# Mutating a nanobody against a Pseudomonas DUF2513 protein

The nanobody covered a mostly helical surface of a DUF2513 domain-containing protein from Pseudomonas, where acidic side chains mingled with polar and hydrophobic ones. Structures and binding effects alike were computed, so they are plausible estimates rather than measurements.

Target sequence: MFRDLKLVKRVLIWLEENSPLSGVRRDELREGLLVTVSDSASFDYQLDLLTGGGFVRREPSLAGSDCFKLTWSGHDLLDRLNKES

Starting nanobody: EVQLVESGGGLVQPGRSLTLSCAASGFTIRFTTMGWYRQAPGKQRELVAAISVKRTNYADSVKGRFTISRDNAKNSIYLQMNSLRPEDTALYYCALLEPVYYRRGGYEVLYWGQGTQVTVSS

Predicted complex (target, then binder):
């Protein structure tokens, strides 16, 4: 499984534009990005890489599902990806 | 299969109001970015308004007159057009958008609707 910088950029843009302060659930993000069943494993992999790298923060919620939030470093990564285009 | 079906276009006099509707099927609009574009005769298609989960964006020419809204229960977006002018005459398209960089108003259009005609004339 490889990094997909196009998908990574889509995730970061979506989080910057749409995420509430409490964050979003994985399934909500998948839905907003129109991720298909066949692409779901790659999406999960990219999100896990972003989280492990500190670009996205995973936080537990009282509703039982983890929420994901963009970090300062995640904003910086998005800015860099936009400059390289 | 993604489909966007516009309705509500027509012939109206200057100064009047009109509401456009766009019903989406094949996906849930709740967490997406959607918008309205228009194309006047002899001109390029231009963004009129866009709506994401938290924000709206308007072309300068329509600010204060047009309002985009979303109804997640009906899986639909709307464009309320007030104080219509002859220069608002155009074919209006609903669109499913992918933000390229939200702060700079950059979108790619993933799917277009068929369009609904708005004509503002005496």

Numbering runs sequentially along each chain, without an antibody scheme. Initially, the binder's first loop, CDR1, met target W14, E28, E31 and L34. CDR2 lay along target E17, N18 and S19, while CDR3 reached target R10, E16, E17 and N82.

## Round 1: K to R at position 54, Y to R at position 101

Computed binding was essentially unchanged, and neither mutation was kept. In CDR2, R54 preserved lysine's hydrogen bond to the target's S19 backbone. In CDR3, tyrosine had rested against target N82, whereas arginine also reached I13 and L78 and formed salt bridges with E16 and D79. The contacts did not explain why no gain followed.

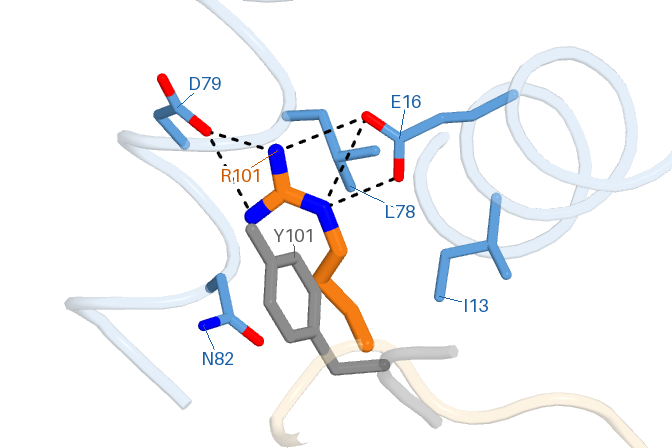
Y to R at position 101 near target I13, E16, L78, D79 and N82, with the old side chain gray, the new orange and target residues blue. The close-ups each come from a single predicted structure, whose polar contacts are dashed; the description keeps to bonds found in a majority of the models.

## Round 2: R to Y at position 30, R to F at position 55

This pair was predicted to diminish binding sharply. Binder R30 had grazed target E31, and R55 target E16 and E17. The variant could not be placed reliably, but losing two positive charges may have weakened attraction to this acidic surface.

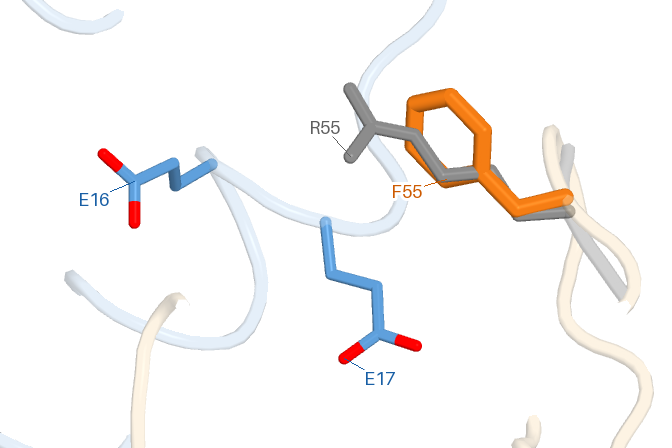
R to F at position 55, beside target E16 and E17.

## Round 3: F to K at position 31, V to Q at position 100, Y to H at position 101

Computed binding went down steeply, and no dependable complex emerged. Binder F31 had nestled against target W14, E28 and E31, while V100 brushed I13 and Y101 met N82. Losing the ring beside W14 was one plausible cause.

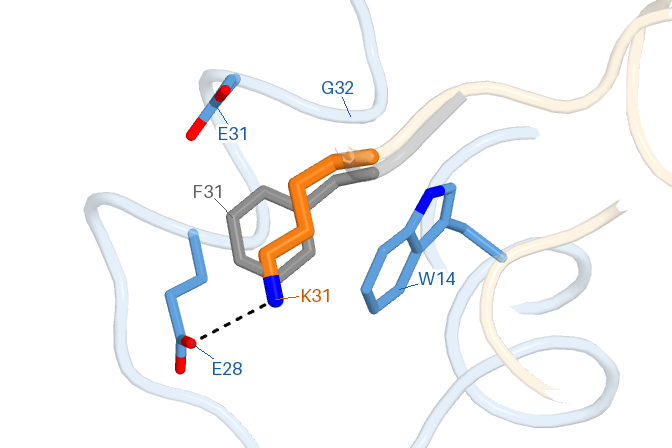
F to K at position 31, near target W14, E28 and E31.

## Round 4: F to M at position 27, T to Y at position 33

These CDR1 mutations were predicted to diminish binding. Binder F27 had leaned on target L34, while T33 had no lasting partner. Methionine may have fitted less well, or tyrosine crowded the loop, but the new arrangement was uncertain.

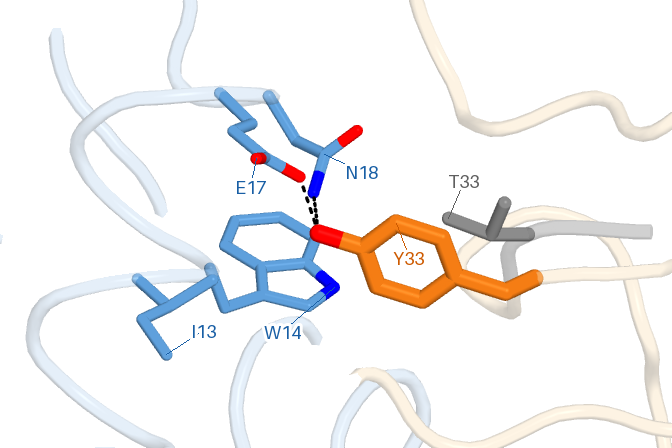
T to Y at position 33, with target I13, W14, E17 and N18.

## Round 5: R to A at position 30, F to L at position 31, R to Y at position 103

Computed binding went down. Binder L31 retained phenylalanine's partners, but A30 lost a faint contact and neutral Y103 could not replace the salt bridge to target E16. Binder F27 also left target L34. Together, these losses perhaps outweighed a new hydrogen bond from R55 to the target's E16 backbone.

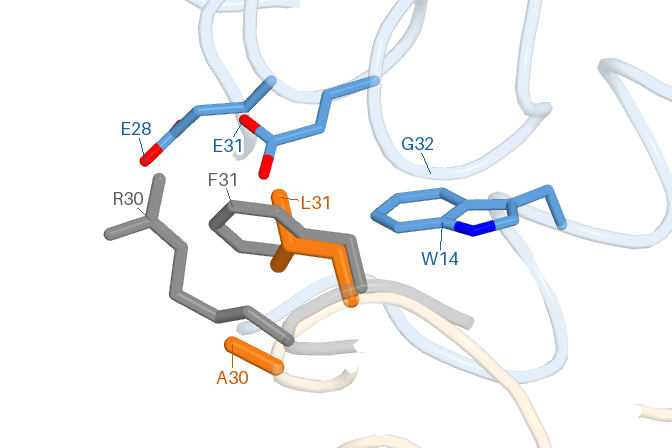
F to L at position 31 and R to A at position 30, near target W14, E28 and E31.

## Round 6: V to D at position 53, Y to F at position 101, L to D at position 110

Predicted binding fell a long way, leaving no trustworthy placement. Binder V53 had contacted target N18, Y101 had met N82, and L110 in CDR3 had skimmed L34. The two aspartates may have been costly to bury against an already acidic target.

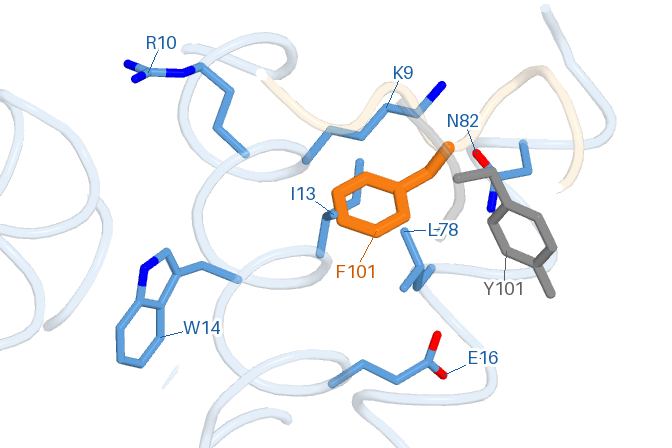
Y to F at position 101, laid onto the earlier design's pose, with target I13, E16, L78 and N82.

## Round 7: S to K at position 52, K to L at position 54

Computed binding held about level, so the start remained the best design so far. Binder K52 exchanged serine's hydrogen bonds to target E17 and N18 for a salt bridge with E17. L54 gave up target N18 and S19 for a nonpolar contact with P20. Gains and losses may have cancelled.

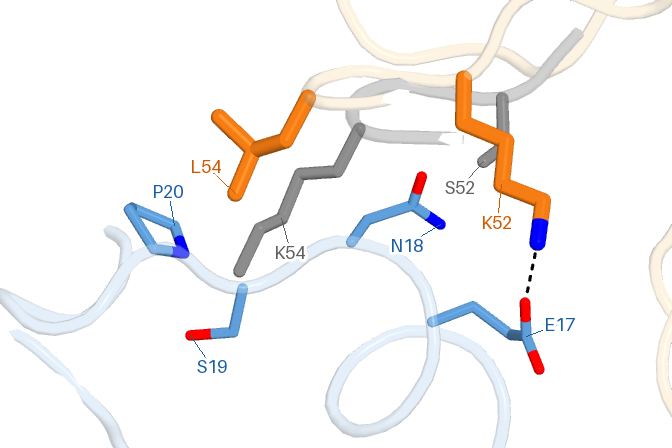
S to K at position 52 and K to L at position 54, along target E17 through P20.

## Round 8: S to K at position 52, V to L at position 53

Here computed binding went down heavily, with no convincing bound structure. Both original residues had hydrogen-bonded to target N18, V53 through its backbone. Since K52 had been tolerated in round 7, the larger leucine, or its combination with lysine, probably fitted poorly.

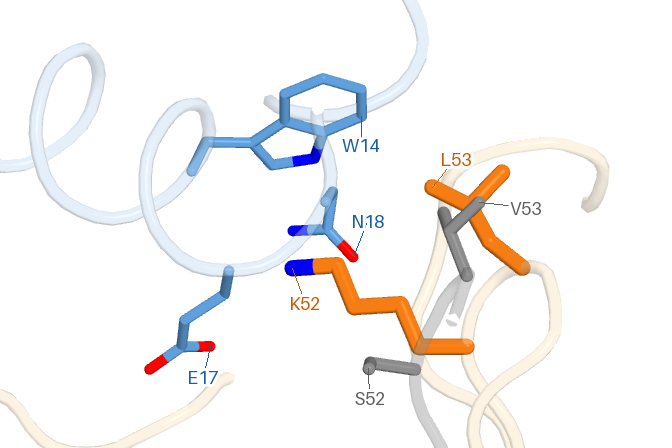
S to K at position 52 and V to L at position 53, near target W14, E17 and N18.

## Round 9: F to Y at position 31, K to F at position 54, V to I at position 100

The trio was predicted to diminish binding. It added a hydroxyl near target W14, put a ring where lysine had met N18 and S19, and enlarged a side chain by I13. Crowding was possible, although the new contacts could not be established.

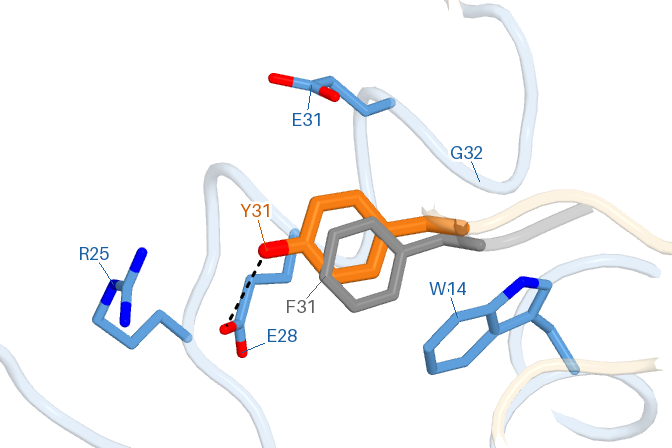
F to Y at position 31, with target W14, R25, E28 and E31.

## Round 10: S to D at position 52, K to N at position 54, R to Y at position 55

Computed binding dropped sharply, and the geometry was unresolved. CDR2 lost two positive charges and gained a negative one where serine had hydrogen-bonded to target E17 and N18. Repulsion from E17 was a likely contributor.

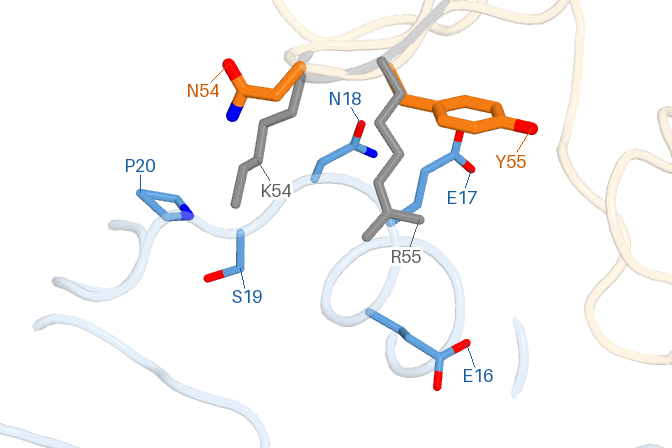
K to N at position 54 and R to Y at position 55, laid onto the earlier design's pose, along target E16 through P20.

## Round 11: K to N at position 54, E to K at position 98

Computed binding went down, and the starting design still stood. Binder N54 hydrogen-bonded to the target backbone at N18 instead of S19. In CDR3, K98 replaced a salt bridge to target R10 with a presumably repulsive meeting of like charges. Elsewhere, binder L96 took over from F27 at target L34, and the Y101 backbone bonded to target K9.

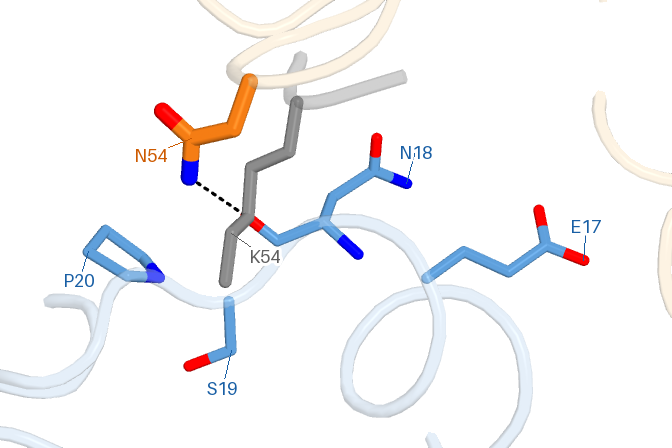
K to N at position 54, beside target E17 through P20.

## Round 12: R to S at position 30, T to V at position 32, Y to R at position 101

These mutations were predicted to boost binding, and all three were carried forward. S30 gave up only a fleeting contact with target E31. Also in CDR1, V32 settled against target G32 and L34, which threonine had merely grazed; exchanging a hydroxyl for a methyl plausibly suited that nonpolar patch.

Binder R101 again extended beyond target N82 to lie along I13 and L78 and pair with E16 and D79. It had brought no net gain alongside R54 in round 1, so the credit could not go to arginine alone.

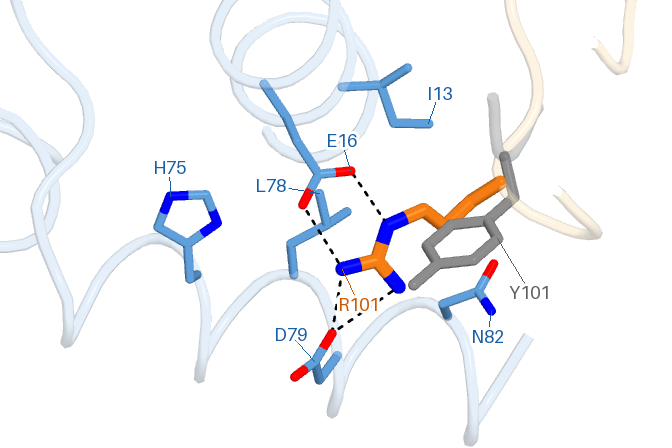
Y to R at position 101, among target I13, E16, L78, D79 and N82.

## Round 13: P to R at position 99, Y to N at position 102

Computed binding went up, making this CDR3 variant the best design so far. Proline had only skimmed target I13 and E17 in the preceding design, whereas arginine rested against both, perhaps helped by its reach and charge. N102 brushed target N82, where tyrosine had lacked a steady partner, and binder S52 regained its hydrogen bond to target E17. Neither mutation was tested alone.

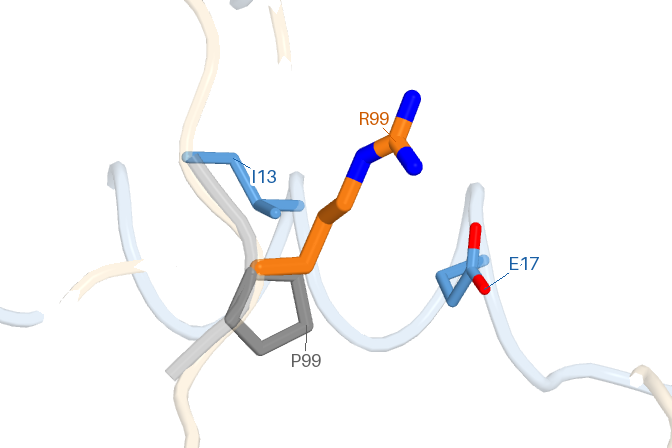
P to R at position 99, beside target I13 and E17.

## Round 14: S to G at position 52, R to G at position 55, R to I at position 101

This set was predicted to diminish binding and was dropped. The glycines removed S52's hydrogen bonds to target E17 and N18 and the salt bridge that R55 had by then formed with E17. Short, uncharged I101 lost both of arginine's salt bridges and scarcely reached target I13 and N82. Any of these losses could have mattered.

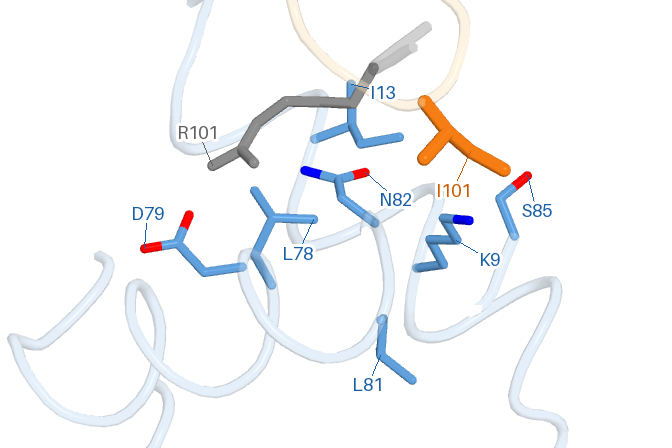
R to I at position 101, with target I13, L78, D79 and N82.

## Round 15: V to T at position 53, R to Y at position 101

Against the best design so far, computed binding went down steeply. Binder T53 added hydrogen bonds to target N18 but lost W14, and S52 lost its own bond to N18. Y101 kept target I13 and N82 but surrendered L78 and both salt bridges. The added hydrogen bonds apparently could not compensate.

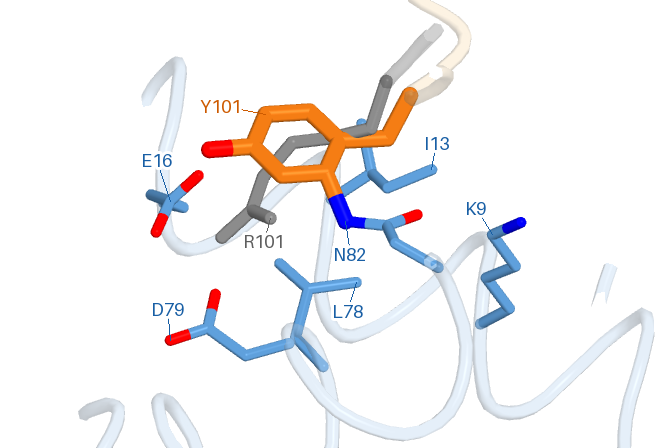
R to Y at position 101, near target I13, E16, L78, D79 and N82.

## Round 16: S to R at position 52, R to L at position 101, N to Y at position 102

The combination was predicted to diminish binding greatly and was discarded. Binder R52 traded serine's hydrogen bonds for a salt bridge to target E17, and Y102 also met E17, but R55 lost its bridge there, suggesting competition for one partner. L101 abandoned arginine's contacts for faint ones with target K9 and S85.

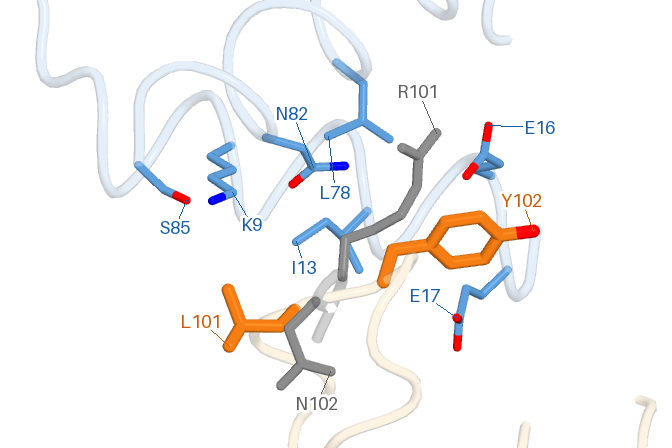
R to L at position 101 and N to Y at position 102, with target K9, E16, E17, N82 and S85.

## The final design and the target's preferences

The best design overall came from round 13 and carried S30, V32, R99, R101 and N102. Its predicted binding was far better than the start's, with moderate confidence in the modelled interface.

Final nanobody: EVQLVESGGGLVQPGRSLTLSCAASGFTISFVTMGWYRQAPGKQRELVAAISVKRTNYADSVKGRFTISRDNAKNSIYLQMNSLRPEDTALYYCALLERVRNRRGGYEVLYWGQGTQVTVSS

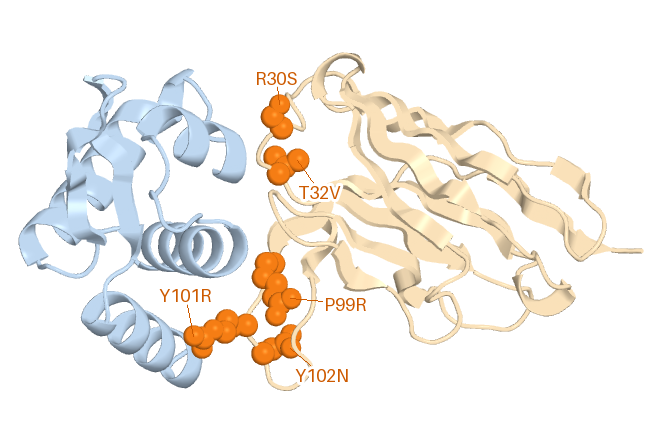
The final complex, with the target pale blue, the binder pale orange and side chains that differ from the start as orange spheres.

The predictions favored long, positive side chains facing the target's acids: binder R101 at E16 and D79, and binder R55 and R99 at E17. Arginine's hydrocarbon stem can also cover nonpolar neighbors such as target I13. Charge preference was local, however, since binder E98 paired with target R10.

In CDR1, the predictions favored hydrophobic contacts, with F31 against target W14 and with F27 and V32, joined by CDR3's L96, around target L34. In CDR2, compact S52 and V53 held target N18, while position 54 tolerated some variety.

Because mutations came in groups, the cautions apply to combinations. Computed binding went down in those that added acids to CDR2, enlarged V53 or made it polar, replaced F31, reversed the charge of E98, or removed R55 or R101.